Engineer: The target is the prevent-host-death protein from Cetobacterium.

Target sequence: MAINKISMKDYNRFIENILNELEIGKRVNLLTFKRDRKVSIIKISNEKFAVEEDGFKQKKFDDLNRHQVVKLMDKLRDIEFPRSNMLHINRK

Starting nanobody, numbered sequentially along the chain: EVQLVESGGGLVQPGGSLRLSCAASGRTFSNHAMAWFRQAPGQEREFVAGISRDGDSTLYADSVRGRFTNSRDNSKNTLYLQMNSLRAEDTAVYYCAAGSESSSYFGSDDDEYAYWGQGTLVTVSS

Analyst: All structures and binding outcomes here are computed predictions, not laboratory measurements.

Engineer: The first mutant changes the binder from S to L at position 52 and G to P at position 107. What happens?

Analyst: S52, in CDR2, grazes target I44, while G107, in CDR3, shares a backbone hydrogen bond with target G25. The mutant ranks far lower than the starting design, our reference, and has no reliable pose. Proline lacks an amide hydrogen and restricts the backbone, so it may disrupt that pairing, though leucine could also contribute.

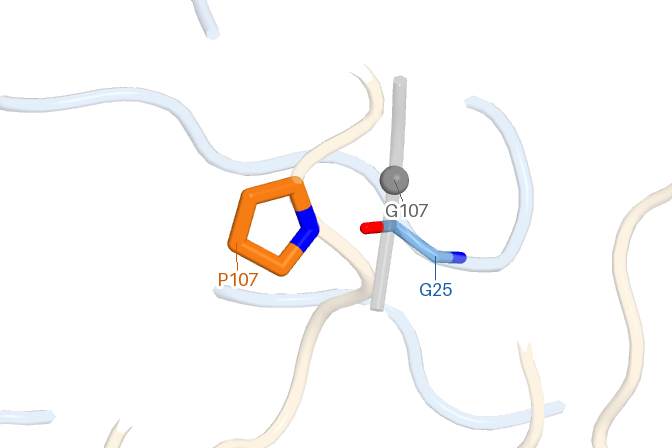
G to P at position 107, overlaid on the reference pose near target G25, with the old residue gray, the new orange and the target blue. Only one of the repeated predictions is pictured each time, with dashes for its possible hydrogen bonds; the text goes by what most predictions agree on, which may be fewer bonds.

Engineer: What about S to W at position 103 and Y to F at position 105, both in CDR3?

Analyst: S103 hydrogen-bonds to target R27, and Y105 rests against target K26, R27 and K92. Computed binding goes down sharply, leaving the new contacts uncertain. Tryptophan may be too bulky, or the tyrosine hydroxyl may matter among these basic residues.

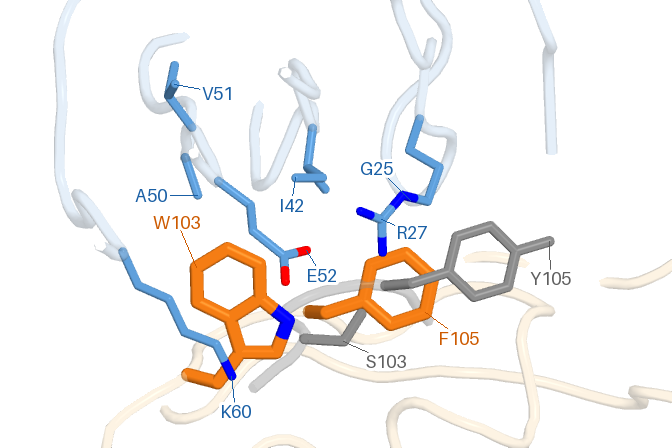
Binder replacements W103 and F105, with target R27, I42, E52 and K60.

Engineer: And G to S at position 107 with E to D at position 112?

Analyst: G107 pairs with the target backbone, and E112, also in CDR3, forms a salt bridge with target R27 and lies against K92. This scores below the reference, with no dependable placement. Aspartate keeps the charge but may fall short of the arginine, while serine could crowd the backbone pairing.

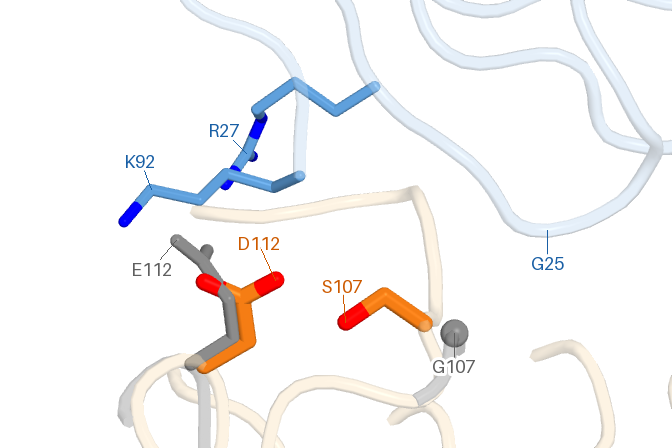
Binder replacements S107 and D112, overlaid near target G25, R27 and K92.

Engineer: How does S to N at position 103 fare with F to I at position 106?

Analyst: S103 bonds to target R27. F106, in CDR3, covers target I24, G25 and I44 and makes a backbone hydrogen bond with that glycine. The mutant underperforms heavily in silico, and its pose is unresolved. Branched isoleucine may fit this hydrophobic patch less well than a flat ring, but asparagine's effect cannot be separated out.

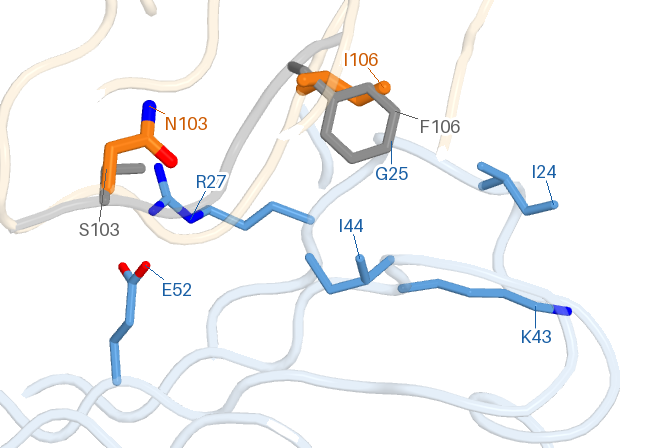
Binder replacements N103 and I106, overlaid near target I24, G25, R27 and I44.

Engineer: In CDR2, what follows from R to P at position 53 and S to F at position 57?

Analyst: R53 forms a salt bridge with target D62, close to the like charge of K60, and S57 hydrogen-bonds to the backbone of target I44. Computed binding goes down. No clear pose emerges, but losing the charge pair, stiffening the loop or adding a bulky ring could each be responsible.

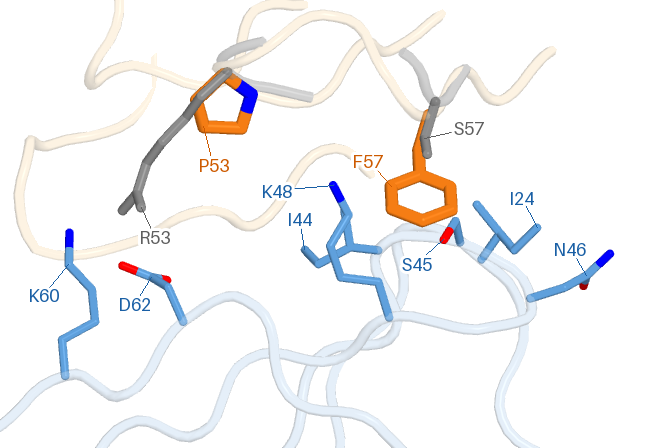
Binder replacements P53 and F57, overlaid near target I44, K60 and D62.

Engineer: What about S to N at position 102 and D to E at position 109?

Analyst: Within CDR3, S102 only brushes target E52 and K60, while D109 makes a salt bridge with target K92. This mutant ranks higher and becomes the reference. N102 has a backbone hydrogen bond with target K60. E109 lies against target K92, which now forms salt bridges with binder D111 and E112 instead. The gain may come from the added hydrogen bond, the rearranged charges, or both.

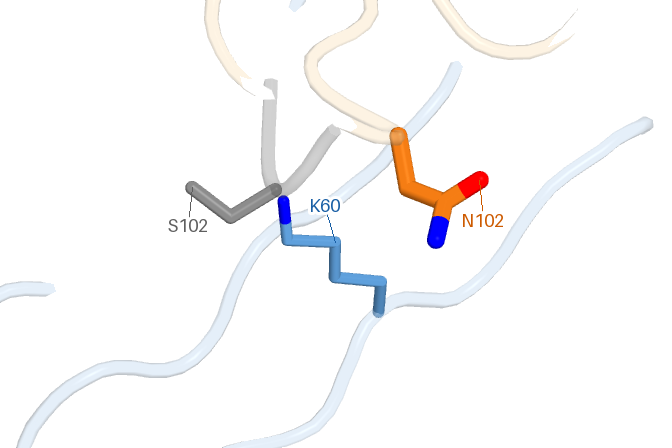
S to N at position 102 beside target K60, with the old binder overlaid on the new pose.

Engineer: From there, what do S to G at position 57 and S to T at position 103 do?

Analyst: S57 bonds to the backbone of target I44, and S103 now only skims target R27, E52 and K60. The pair scores far below the reference and cannot be placed reliably. Glycine removes a hydroxyl and threonine adds a branch that may crowd the loop, but this pair alone cannot tell us which matters.

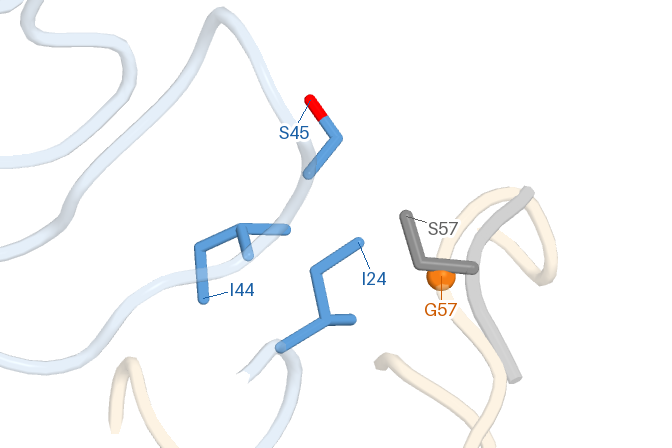
S to G at position 57, overlaid near target I24, I44 and S45.

Engineer: And D to W at position 54 with Y to W at position 105?

Analyst: D54, in CDR2, makes a salt bridge with target K48, and Y105 sits against target K26, R27 and K92. Computed binding goes down steeply, with no trustworthy contacts to inspect. An acid facing a lysine is gone, and the larger ring may not fit the tyrosine's place.

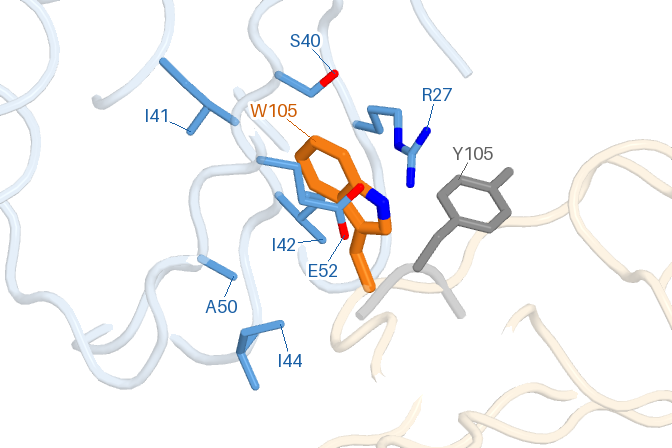
Y to W at position 105, overlaid near target R27, I42, I44 and E52.

Engineer: What happens with S to D at position 52 and F to D at position 106?

Analyst: Both touch target I44, S52 lightly and F106 as part of its contact with target I24 and G25. The mutant ranks far lower and finds no convincing pose. Putting two carboxylates beside hydrophobic side chains probably costs hydration, on top of losing the ring.

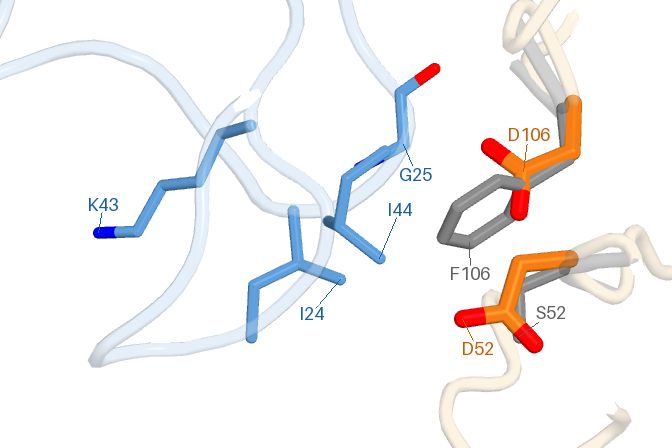
Binder replacements D52 and D106, overlaid near target I24, G25 and I44.

Engineer: How about N to S at position 102 and E to D at position 112?

Analyst: N102 has the backbone bond with target K60, and E112 bridges target R27 and K92. In silico, this underperforms by a wide margin, and its geometry is uncertain. Serine at 102 was compatible with the starting pose, which casts suspicion on the shorter acid without isolating it.

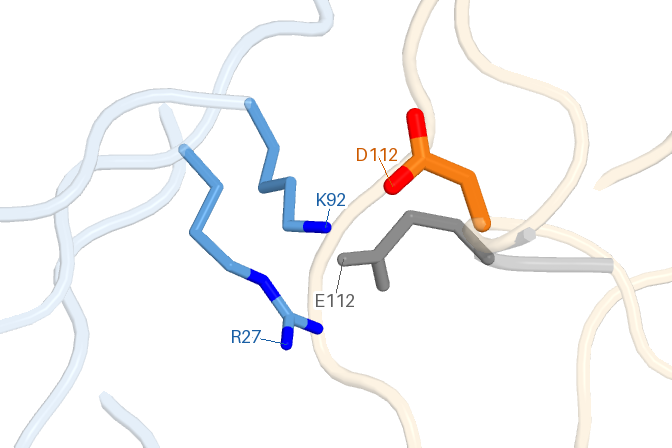
E to D at position 112, overlaid near target R27 and K92.

Engineer: And R to Y at position 53 with E to W at position 112?

Analyst: R53 pairs with target D62, and E112 with target R27 and K92. The mutant scores far below the reference. Its contacts are unresolved, but neutral aromatics cannot make those salt bridges, so lost charge pairing in both loops is a plausible cause.

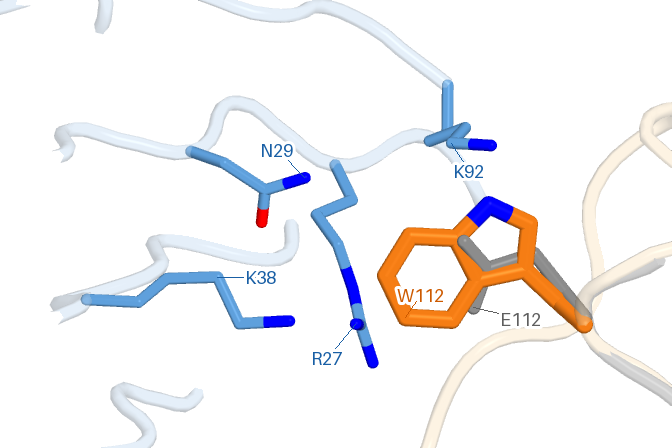
E to W at position 112, overlaid near target R27, N29, K38 and K92.

Engineer: What do N to Y at position 102 and G to R at position 107 give?

Analyst: The old residues make backbone hydrogen bonds with target K60 and G25, respectively. Computed binding goes down a long way, without a settled pose. Larger side chains may push the loop off those strands, and arginine brings positive charge toward an already basic surface.

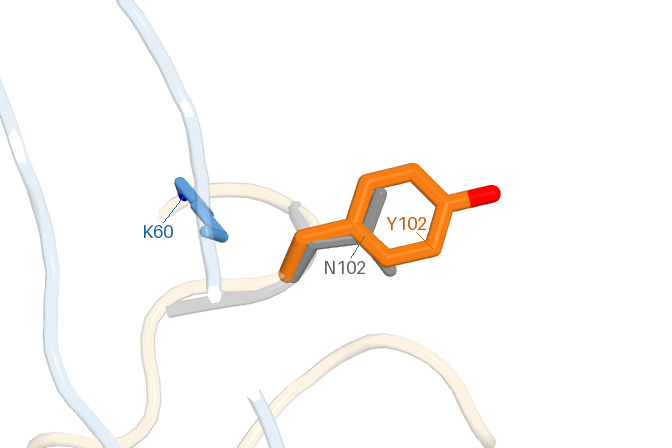
N to Y at position 102, overlaid near target K60.

Engineer: What about L to Q at position 59 and S to A at position 104?

Analyst: L59, in CDR2, leans on target K26. S104, in CDR3, sits against target I42 and has a backbone hydrogen bond with E52. This ranks far lower, with its placement in doubt. Glutamine may suit the lysine's hydrocarbon stem less well than leucine, and the serine hydroxyl may also matter.

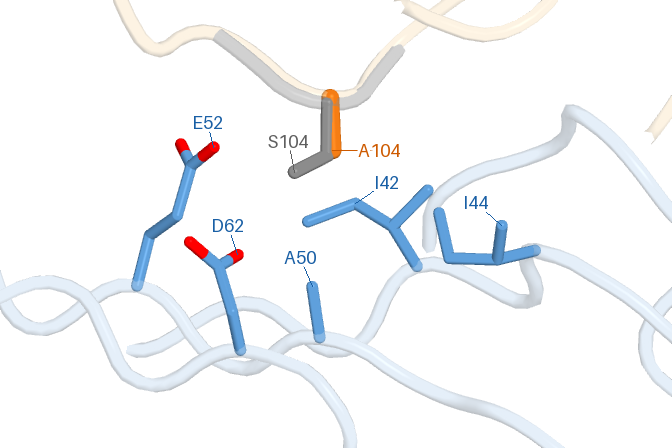
S to A at position 104, overlaid near target I42, A50 and E52.

Engineer: And F to Y at position 106 with G to H at position 107?

Analyst: F106 covers target I24 and I44, and both residues bond to the backbone of target G25. The mutant underperforms greatly in silico and has no credible pose. The added hydroxyl may be unwelcome on the hydrophobic patch, or histidine may obstruct the close backbone approach.

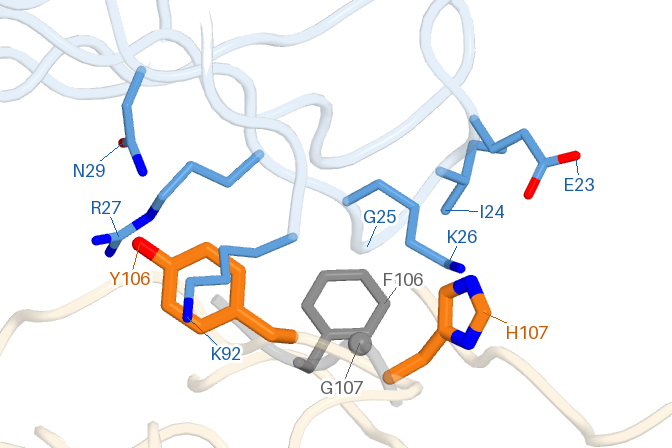
Binder replacements Y106 and H107, overlaid near target I24, G25, K26 and R27.

Engineer: How does L to S at position 59 do with Y to F at position 105?

Analyst: Both old residues lie against target K26, and Y105 also meets target R27 and K92. This scores far below the reference, with uncertain contacts. Both mutants carrying F105 lose ground, hinting that the hydroxyl matters, though shrinking the leucine could explain this one.

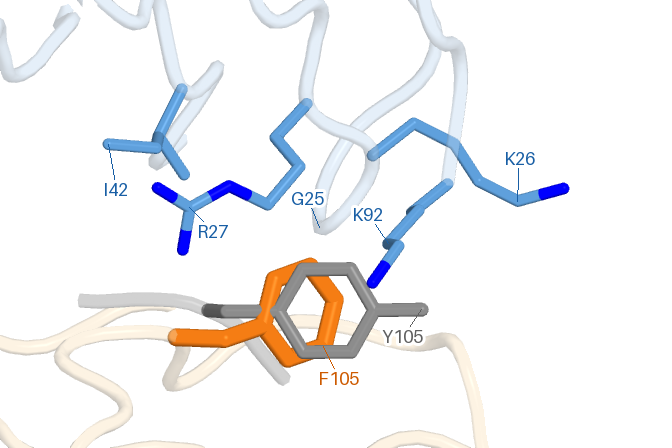
Y to F at position 105, with target K26, R27 and K92.

Engineer: What follows from S to V at position 104 and F to L at position 106?

Analyst: S104 meets target I42 and E52, while F106 meets target I24, G25 and I44. Computed binding goes down markedly, and no pose is well supported. Hydrophobicity alone seems insufficient, since valine may crowd the serine's site and leucine lacks the ring's flat face.

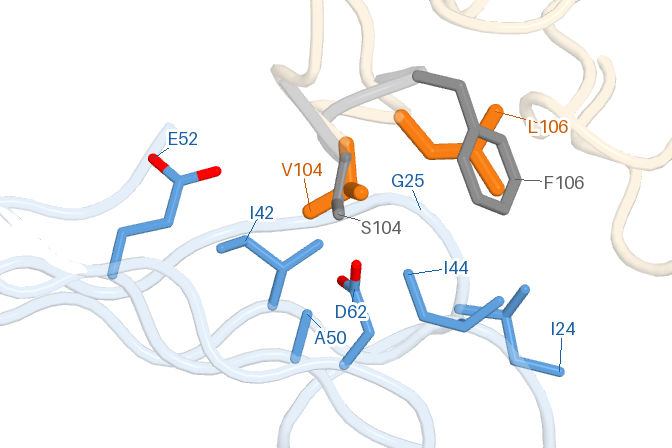
Binder replacements V104 and L106, overlaid near target I24, I42, I44 and E52.

Engineer: And D to Q at position 111 with E to W at position 112?

Analyst: Both CDR3 acids form salt bridges with target K92, and E112 also pairs with target R27. The mutant ranks far lower. Its arrangement is unclear, but removing both charges probably leaves that basic patch poorly matched.

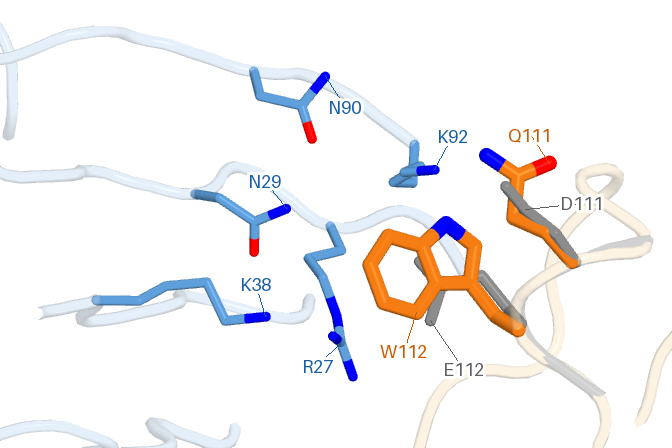
Binder replacements Q111 and W112, overlaid near target R27, N90 and K92.

Engineer: What about S to G at position 57 and E to S at position 109?

Analyst: S57 bonds to the backbone of target I44, and E109 rests on target K92. The mutant far outperforms the reference in silico and takes its place. G57 only grazes target I44, S109 still rests on K92, and binder D56 gains a salt bridge with target K48. Glycine may let CDR2 adjust to make that bridge, while serine may ease repulsion among the CDR3 acids. Neither is isolated, but the earlier loss with G57 now points toward its partner, T103, or toward that combination.

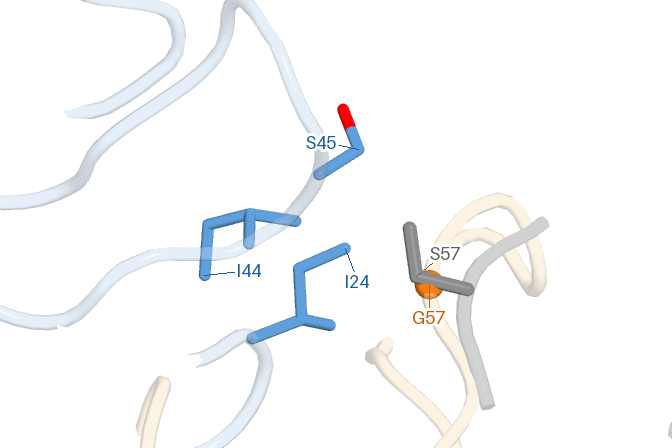
S to G at position 57, with target I24, I44 and S45.

Engineer: How does S to N at position 103 fare with E to K at position 112?

Analyst: S103 lightly touches target E52 and K60, and E112 bridges target R27 and K92. This scores far below the new reference and lacks a reliable pose. Lysine would be expected to repel both basic partners. The serine's faint contacts do not explain any cost from asparagine.

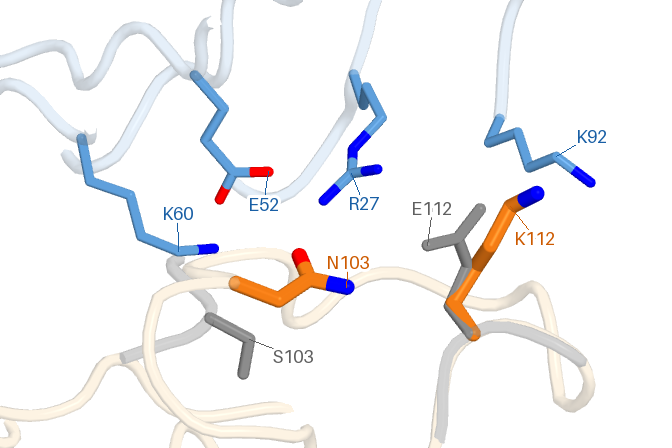
Binder replacements N103 and K112, overlaid near target R27, E52, K60 and K92.

Engineer: Which design is best overall?

Analyst: The one carrying S to G at position 57, S to N at position 102 and, by way of glutamate, D to S at position 109. It ranks far higher than the start, and its predicted interface is moderately confident.

Its sequence: EVQLVESGGGLVQPGGSLRLSCAASGRTFSNHAMAWFRQAPGQEREFVAGISRDGDGTLYADSVRGRFTNSRDNSKNTLYLQMNSLRAEDTAVYYCAAGSENSSYFGSSDDEYAYWGQGTLVTVSS

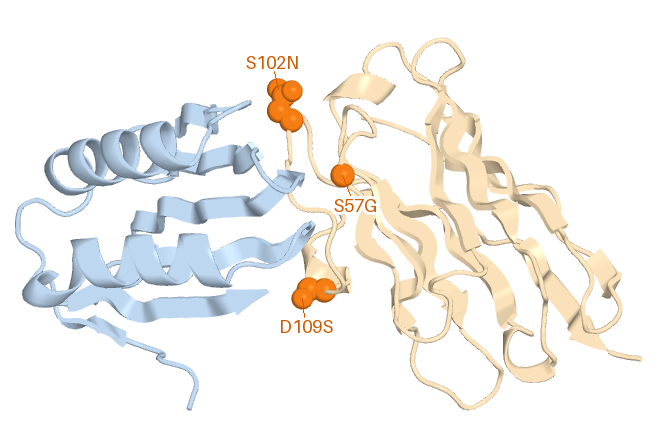
The final complex, with the target pale blue, the binder pale orange and side chains that differ from the start as orange spheres.

Engineer: So what does this target want from a binder?

Analyst: The predictions favor a CDR3 that fits closely against the target's strands. That means small serine at 104 against target I42 and E52, tyrosine at 105 against K26, R27 and K92, phenylalanine at 106 on I24 and I44, and glycine at 107 pairing with the backbone of G25. Leucine at binder position 59 adds contact with target K26.

They also favor matched charges around that core: binder D111 and E112 facing target K92, with E112 long enough to reach R27, binder D54 and D56 facing target K48, and binder R53 facing target D62.

The predicted gains come with glycine at 57, asparagine at 102 and serine at 109, alongside new salt bridges made by their neighbors. Because every mutant carries two replacements, single-position rules remain inferences. With that caution, the predictions argue against enlarging binder position 103 or 107, exchanging the rings at 105 and 106, or shortening, neutralizing or reversing the acid at 112.